Student: The target is ZYRO0C16302p, a protein from the yeast Zygosaccharomyces, or possibly one domain of it. The binder is an antibody Fv.

Target sequence: MRYEWSLFELHRLIFLEERLTELKELLGSNLNLDKLAINEHTTRIDLLQEHDDSINRFTIFCNAEMRVPMVLCFAGEDQWIQLLCSWLKSQGVIVLPIELDSQAMLSVADEIIGLKSYDTKLIFDVTTTDRNLRKLELEVDKESFQRLTRELTSHTALQDIIVPYIYQRSGMIIEKLPLTMISFTGAASITHDKIVVSSWSNDTLKKLLEVVQ

Starting heavy (HC) and light (LC) variable domains: VH: EVQLQESGPSLVKPSQTLSLTCSVTGDSISGLEWSWIRKFPGNKLEYMGYIDWADSARYHPSLKSRISITRDTSKNQHYLQLSSVTTEDTATYYCANYFLRYWGEGTLVTVSA VL: DIVLTQSPATLSVTPGDSVSLSCRASQSVSNHLHWYQQKSHESPRLLIKYANQLKSGIPSRFSGSGSGTDFTLSINSVETEDFGMYFCQQSDSYPFTFGGGTKLEIK

Predicted structure:
Amino acid sequence: MRYEWSLFELHRLIFLEERLTELKELLGSNLNLDKLAINEHTTRIDLLQEHDDSINRFTIFCNAEMRVPMVLCFAGEDQWIQLLCSWLKSQGVIVLPIELDSQAMLSVADEIIGLKSYDTKLIFDVTTTDRNLRKLELEVDKESFQRLTRELTSHTALQDIIVPYIYQRSGMIIEKLPLTMISFTGAASITHDKIVVSSWSNDTLKKLLEVVQ
Amino acid sequence: EVQLQESGPSLVKPSQTLSLTCSVTGDSISGLEWSWIRKFPGNKLEYMGYIDWADSARYHPSLKSRISITRDTSKNQHYLQLSSVTTEDTATYYCANYFLRYWGEGTLVTVSA
Amino acid sequence: DIVLTQSPATLSVTPGDSVSLSCRASQSVSNHLHWYQQKSHESPRLLIKYANQLKSGIPSRFSGSGSGTDFTLSINSVETEDFGMYFCQQSDSYPFTFGGGTKLEIK
Repeated sequence: MRYEWSLFELHRLIFLEERLTELKELLGSNLNLDKLAINEHTTRIDLLQEHDDSINRFTIFCNAEMRVPMVLCFAGEDQWIQLLCSWLKSQGVIVLPIELDSQAMLSVADEIIGLKSYDTKLIFDVTTTDRNLRKLELEVDKESFQRLTRELTSHTALQDIIVPYIYQRSGMIIEKLPLTMISFTGAASITHDKIVVSSWSNDTLKKLLEVVQ
Repeated sequence: EVQLQESGPSLVKPSQTLSLTCSVTGDSISGLEWSWIRKFPGNKLEYMGYIDWADSARYHPSLKSRISITRDTSKNQHYLQLSSVTTEDTATYYCANYFLRYWGEGTLVTVSA
Repeated sequence: DIVLTQSPATLSVTPGDSVSLSCRASQSVSNHLHWYQQKSHESPRLLIKYANQLKSGIPSRFSGSGSGTDFTLSINSVETEDFGMYFCQQSDSYPFTFGGGTKLEIK
């Protein structure tokens, strides 16, 4: 829960800092709001809710000039995000759960890991295989990952590292297969609708805002 | 149980940089927010700033030009750097979580020529 | 910055007395006012969060009240272990600030 993030598109601007009294009535009085300017056009708003000894986190990344002006990232107990989403809808905000396609998953994963190497697992949905194979799991060990990246002098997309490696080892062309999960041991996992990560950056949040446009 | 422990030099000369480490045990610092607080002679407490889960830091406005808070999640540590210190920076320094529910033991830092 | 003014600065009492410590904020902090105790050579210890919520493990002789700008920490029947410094702290707006403290001492 603390490391598992659910993601939502908010298709209308709402100034949550002007509504804190209502939000405290909705989510409880133990609610803090912090606002951080990321750059001239982009703001991050953190709502931190203390419930007993647990913290529920709502991180909202805002850019009024974008088609989807707000992205909400939530980590915590599900009842709290359901309350906030219902309230947003009652205020006329269109709230859509983010569903990352395969390319968006790879783009976000690439931003999370940067130039680091990990034991990596990929899971694909293989709908054209026989009845005995529903999914394809592929693993790239950290040492192999490191070898593939050591000759790079600039950032290379994660797909451009992994697709050739899998083809070289197995003869499989995975480029067209629907990716359902990518996992980096000890660091992160990404699915269509969830990001599990112990540490991430404002740059990853910017990437999330980009991919939903 | 979450435990915090400050470490670093107890004596720093004026104009130097004060550097302190907070070591956290009992939980991971990843996904959480961590603060630094100091207590001056005379029992005056000052909230210095915090670092969040996204490696963004927020500082007390009076310290903004000379403070840096960073972290290393692989060591489960977060750090305070305060540059260009004067005798006015003599204080007991504490690390704590964001909501100040868990505090370290504190470390006295004296700034003296 | 929100200024928190604690009064009195020093309170001299005999064990068994009941006391009240005051914290006044320069602007409303709603219920985001917290009380800490600090004994000699120890770190601060949270007593009360959000004006009136007693932290688990803190004796029931401690209680808090108030909202907005005026807050009170009450101690019913002071015990010898209660002597030390008491601080209020606000978390309504950044930067977070502390009061100047009240020293509770034996008469």

Where does the antibody sit?

Tutor: Across several strands and the neighboring loops and helices. The site mixes acids (Asp34, Glu50), bases (Lys24, Arg44, Arg57) and a hydrophobic patch around Trp5 and Trp200. Antibody residues carry HC or LC, numbered sequentially along each chain; all others are the target's. Every structure and binding verdict here comes from computation, not experiment.

Student: What does HC Arg58Asn do?

Tutor: It is predicted to impair binding severely. HC Arg58, in CDR-H2, forms a salt bridge with Asp34 and a hydrogen bond to the Lys35 backbone. The variant has no reliable pose, but short, neutral asparagine probably cannot replace those links.

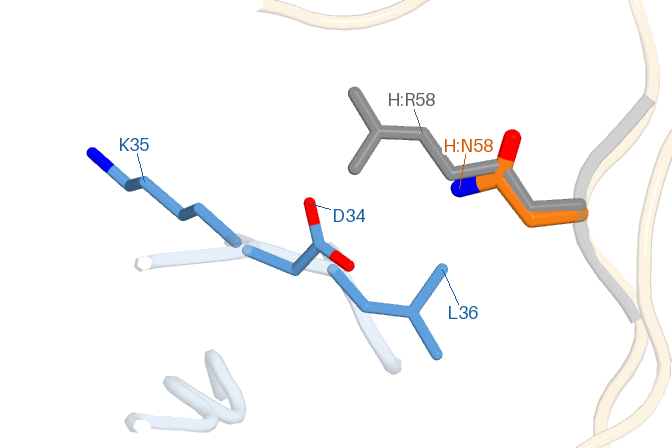
HC Arg58Asn, overlaid on the earlier pose near Asp34, Lys35 and Leu36, with the old side chain gray, the new one orange and target residues blue. Only one of the repeated predictions is pictured each time, with dashes for its possible hydrogen bonds; the text follows the consensus of the predictions, so the two can differ.

Student: And HC Asp27Val + HC Arg58Lys?

Tutor: The pair ranks far worse, and its placement is uncertain. Valine removes the CDR-H1 charge that pairs with Arg2, while lysine stays positive but lacks arginine's broad hydrogen-bonding head. Either could be responsible, so the starting design remains the current lead.

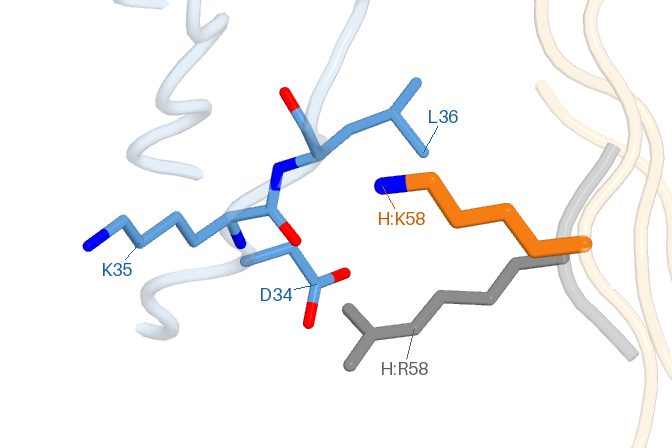
HC Arg58Lys, overlaid on the earlier pose beside Asp34, Lys35 and Leu36.

Student: How does HC Glu33Asp fare?

Tutor: It is predicted to improve binding and becomes the current lead. Both acids at this CDR-H1 position pair with Arg57. HC Trp53 now also packs against Arg57, while the backbones of HC Gly31 and LC Ser91 lose hydrogen bonds to Arg57 and Asn32, respectively. The shorter acid may hold the arginine more favorably, though the contacts do not settle why.

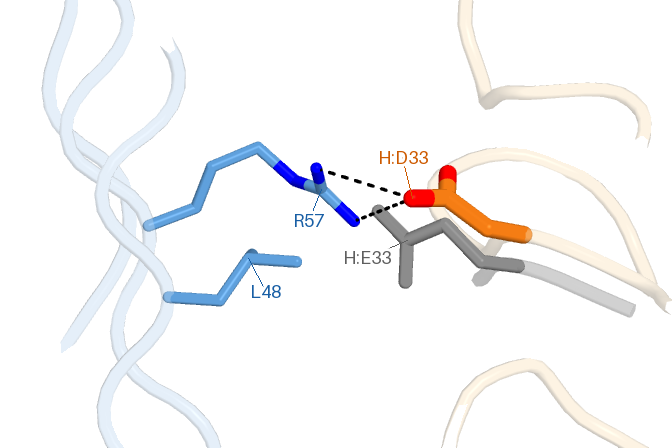
HC Glu33Asp with target Leu48 and Arg57.

Student: What about HC Tyr98Arg?

Tutor: That is a predicted gain, and it is carried forward. In the current lead this CDR-H3 tyrosine only rests against Leu48, whereas arginine forms a salt bridge with Asp34. The pairing apparently outweighs having the like charge of Arg57 nearby. HC Phe99 also shifts from Glu50 and Ile55 toward Asn32, and LC Asn31 picks up a hydrogen bond to Lys24.

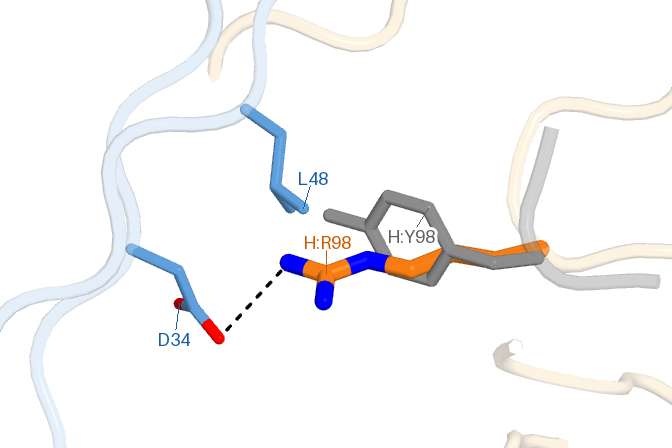
HC Tyr98Arg with target Asp34 and Leu48.

Student: What happens with HC Ser30Thr?

Tutor: It ranks about level, so serine stays. Both residues lie against Ser198 and hydrogen-bond to its backbone, as suits their shared hydroxyl. Threonine adds a bond from its own backbone to Arg2, without evident benefit.

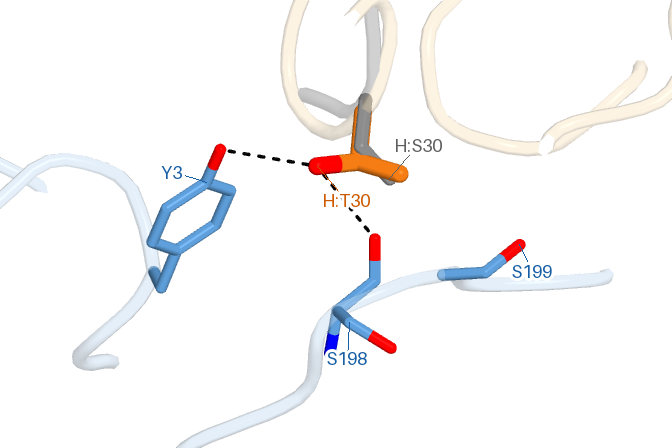
HC Ser30Thr with target Tyr3, Ser198 and Ser199.

Student: And HC Phe99Asp + LC Tyr50His?

Tutor: A large predicted loss, with no dependable pose. HC Phe99 covers Asn32 and Leu48, while LC Tyr50, in CDR-L2, packs against Asn30 and Glu50 and hydrogen-bonds to Asn32 and Glu50. An acid probably suits the greasy Leu48 poorly, and histidine has less reach than tyrosine, but their effects cannot be separated.

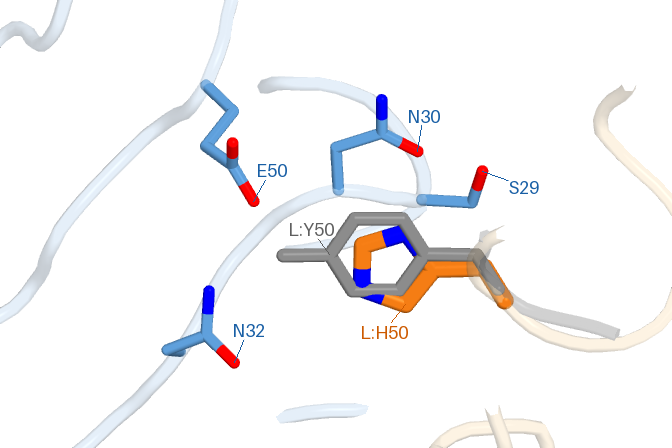
LC Tyr50His, overlaid on the earlier pose among Ser29, Asn30, Asn32 and Glu50.

Student: What does LC Ser91Thr change?

Tutor: Predicted binding is essentially unchanged, and the mutation is not kept. Either residue at this CDR-L3 position merely grazes Asn32, so the extra methyl seems to have little to act on.

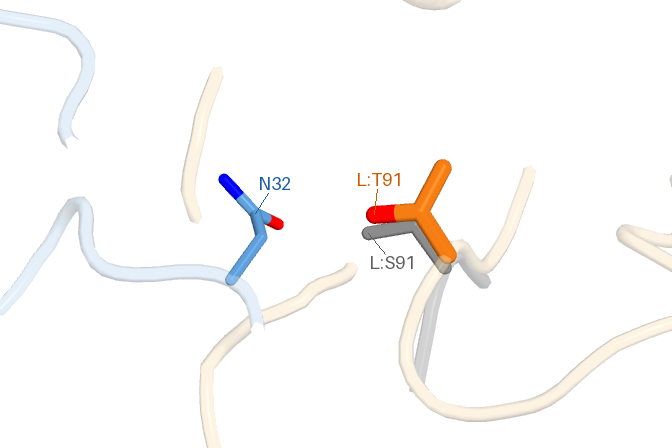
LC Ser91Thr with target Asn32.

Student: How about HC Trp53Tyr + HC Ala54His?

Tutor: This design is predicted to bind better and becomes the current lead. In CDR-H2, tryptophan lay against Trp5, Arg57, Thr59, Trp200 and Leu205, while alanine hardly reached the target. Tyrosine keeps Trp5, Arg57 and Trp200, extends to Tyr3, Ser198 and Ser199, and hydrogen-bonds to Trp5 and the backbones of Val197 and Ser198. Histidine takes over Thr59 and Leu205, packs against Trp5, Arg44 and Trp200, and hydrogen-bonds to Thr59 and Trp200.

HC Ser56 also gains a bond to Arg44, while CDR-H1 lets go of Arg2 and loses its bond to Ser198. Two smaller polar rings may fit this patch better than one bulky ring, though neither mutation can claim the credit alone.

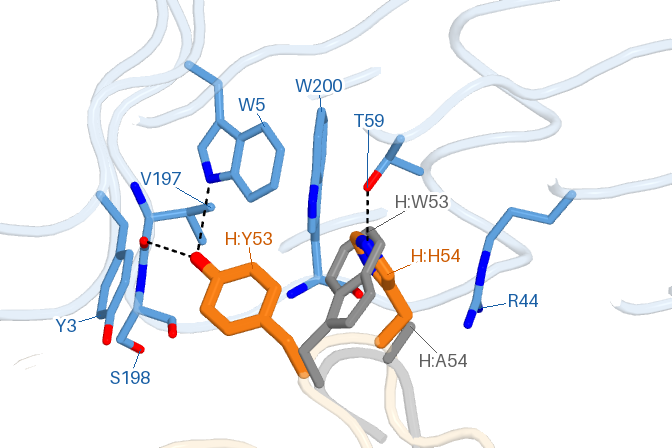
HC Trp53Tyr + HC Ala54His with target Tyr3, Trp5, Arg44, Thr59, Val197, Ser198 and Trp200.

Student: What comes of HC Ser30Pro + HC Leu32Glu?

Tutor: The pair scores about even with the current lead, which stays. Serine now only brushes Arg2 and Tyr3, as proline does Met1 and Tyr3. Leucine has no persistent contact, and glutamate just skims Ile55 and Arg57. HC Gly31 gains a backbone hydrogen bond to Tyr3, while HC Tyr53 loses its bond to Trp5.

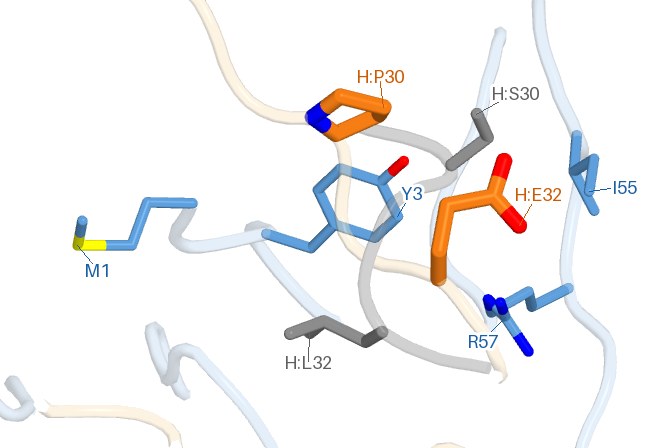
HC Ser30Pro + HC Leu32Glu with Met1, Tyr3, Ile55 and Arg57, the old binder overlaid on the new pose.

Student: And HC Leu32Glu by itself?

Tutor: No appreciable predicted change, so leucine stays. Glutamate again skims Ile55 and Arg57 without forming a salt bridge. Being near an opposite charge is apparently not enough.

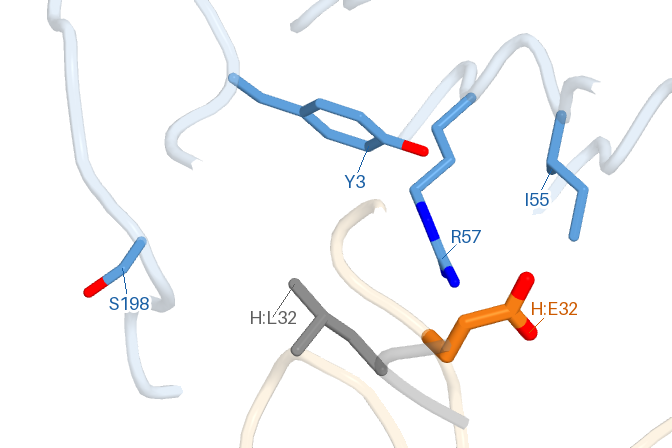
HC Leu32Glu with target Tyr3, Ile55, Arg57 and Ser198.

Student: What does HC Tyr53Asp + HC Ser56Arg do?

Tutor: It scores far below the current lead. Aspartate pairs with Arg57 but gives up the tyrosine's packing and hydrogen bonds. Arginine leans on Leu36, abandoning serine's bonds to Arg44 and Asn202. HC Asp52 also loses its salt bridge with Arg44, and HC His54 loses packing on Thr59 and its bond to the Trp200 backbone. The new ion pair seems poor compensation for disturbing so much of CDR-H2.

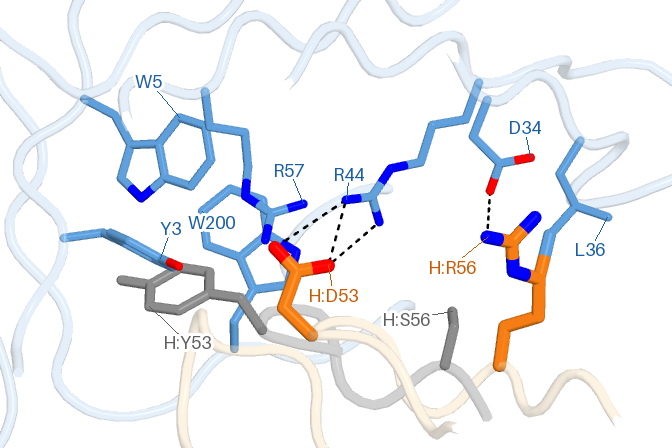
HC Tyr53Asp + HC Ser56Arg with target Tyr3, Trp5, Asp34, Leu36, Arg44, Arg57 and Trp200.

Student: And HC Leu32Phe + HC Asp33Ser?

Tutor: That design is predicted to bind much worse and cannot be placed with confidence. Serine removes the charge paired with Arg57, a plausible cause. Leucine has no lasting target contact to lose, but a bulky phenylalanine could distort the loop, so the blame remains uncertain.

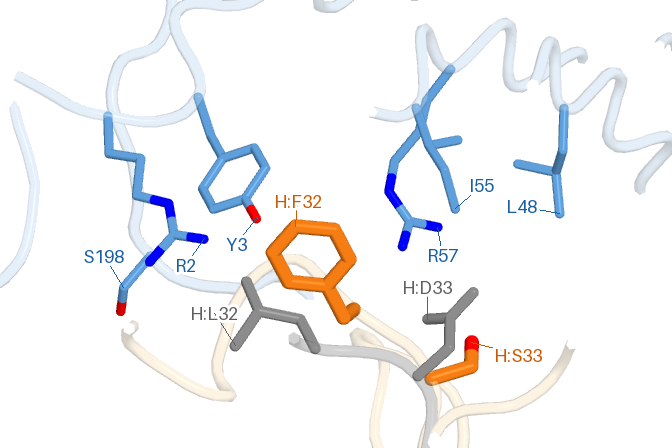
HC Leu32Phe + HC Asp33Ser, overlaid on the earlier pose near Arg2, Tyr3, Leu48, Ile55, Arg57 and Ser198.

Student: What about HC Arg58Asn + LC Tyr50Asn?

Tutor: It ranks far worse, with no trustworthy pose. It removes the arginine paired with Asp34 and the ring lying against Asn30 and Glu50. HC Arg58Asn alone was a large predicted loss in the starting design, so this says little about the LC mutation.

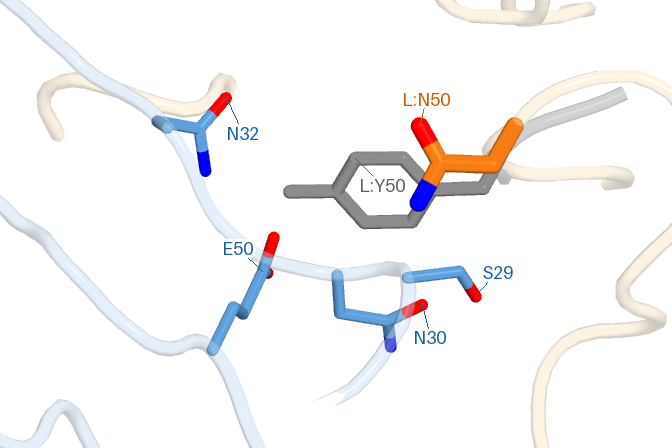
LC Tyr50Asn, overlaid on the earlier pose among Ser29, Asn30, Asn32 and Glu50.

Student: How does HC Phe99Val + LC Tyr50Trp turn out?

Tutor: It is predicted to impair binding greatly. Phenylalanine reaches Asn32, Leu48 and Ile55, whereas valine holds no regular contact. Tryptophan packs against Asn30 and Leu31 and still hydrogen-bonds to Glu50, but not to Asn32. Farther away, HC Tyr53 trades its bonds to Trp5, Val197 and Ser198 for one to Thr59. The whole fit may shift, with either mutation contributing.

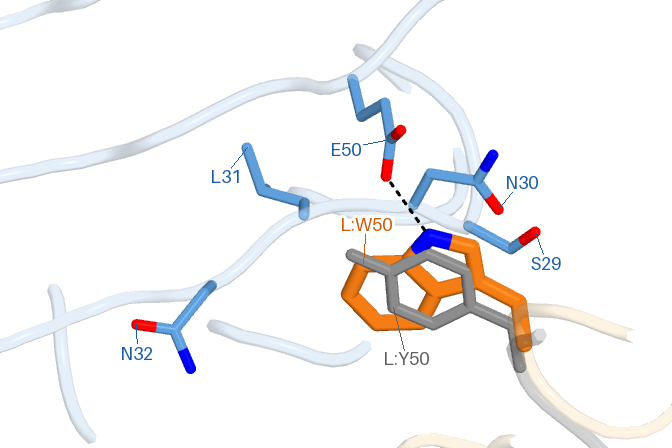
LC Tyr50Trp with target Ser29, Asn30, Leu31, Asn32 and Glu50.

Student: And HC Tyr53His?

Tutor: It ranks about the same, so tyrosine stays. Histidine touches less of the target but keeps packing against Trp5, Ser198 and Ser199, retains the bond to the Ser198 backbone, and adds a backbone-to-backbone bond with Trp200. Elsewhere, LC Lys49 bonds to the target's Asp52 backbone and LC Lys55 pairs with the target's Asp53. Either polar ring seems acceptable here.

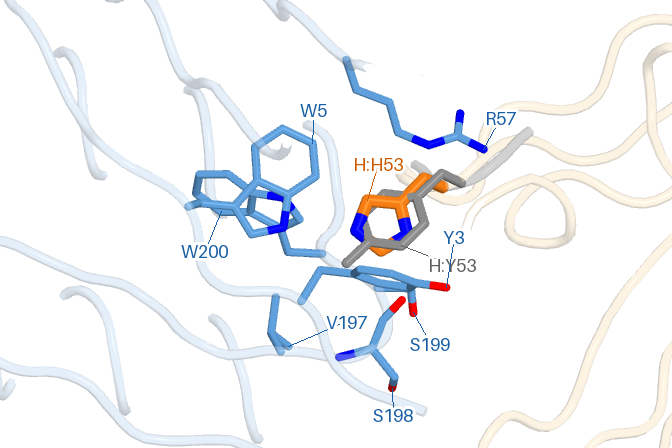
HC Tyr53His with target Tyr3, Trp5, Arg57, Val197, Ser198, Ser199 and Trp200.

Student: What does HC Arg101Glu do?

Tutor: The predicted loss is large, and no convincing pose emerges. This CDR-H3 arginine forms a salt bridge with Glu50, so reversing its charge probably turns attraction into repulsion.

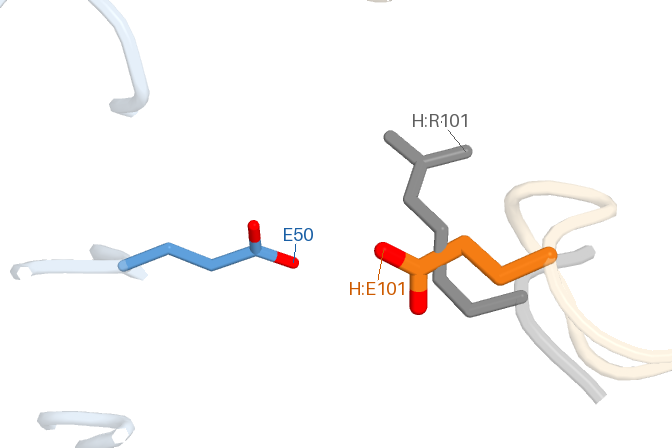
HC Arg101Glu, overlaid on the earlier pose beside Glu50.

Student: And LC Lys49Arg?

Tutor: It scores level with the current lead and is not kept. This framework lysine pairs with the target's Asp52. Arginine pairs with Glu50 instead, while packing against that aspartate and bonding to its backbone, and HC Phe99 gains contact with Glu50. Exchanging one acidic partner for another appears to be an even trade.

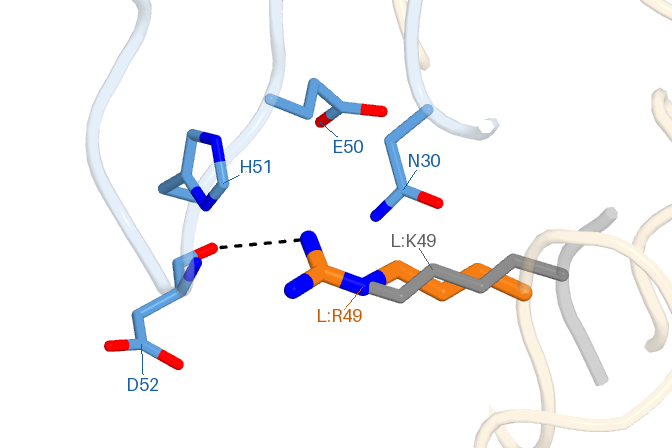
LC Lys49Arg with target Asn30, Glu50, His51 and Asp52.

Student: Which design is best overall?

Tutor: The one carrying HC Glu33Asp + HC Trp53Tyr + HC Ala54His + HC Tyr98Arg. It is predicted to bind far better than the start, and its interface is modelled with confidence.

Final sequences: VH: EVQLQESGPSLVKPSQTLSLTCSVTGDSISGLDWSWIRKFPGNKLEYMGYIDYHDSARYHPSLKSRISITRDTSKNQHYLQLSSVTTEDTATYYCANRFLRYWGEGTLVTVSA VL: DIVLTQSPATLSVTPGDSVSLSCRASQSVSNHLHWYQQKSHESPRLLIKYANQLKSGIPSRFSGSGSGTDFTLSINSVETEDFGMYFCQQSDSYPFTFGGGTKLEIK

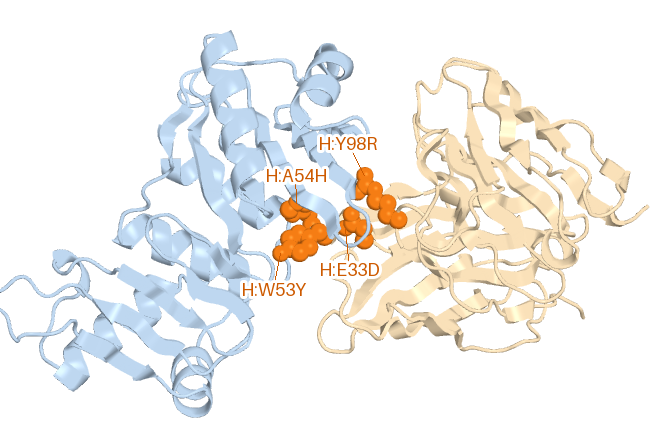
The final complex, with the target pale blue, the binder pale orange and side chains that differ from the start as orange spheres.

Student: So what does this target want from a binder?

Tutor: The predictions favor well-placed opposite charges: arginines at HC 58 and HC 98 for Asp34, arginine at HC 101 for Glu50, and a short acid at HC 33 for Arg57. At the Trp5 and Trp200 patch they favor rings that both pack and hydrogen-bond, with tyrosine or histidine at HC 53 beside HC His54.

HC Asp52 and HC Ser56 hold Arg44, and LC Ser30, LC Asn31 and LC His32 hold Lys24, though none is tested alone. HC Phe99 and LC Tyr50 look worth keeping, on evidence from paired mutations only. HC 30, HC 32, LC 49 and LC 91 tolerate some substitutions without predicted gain. The predictions argue against neutralizing HC Arg58 or reversing HC Arg101 and, less directly, against removing the acid at HC 33 or replacing interface rings with small or acidic side chains.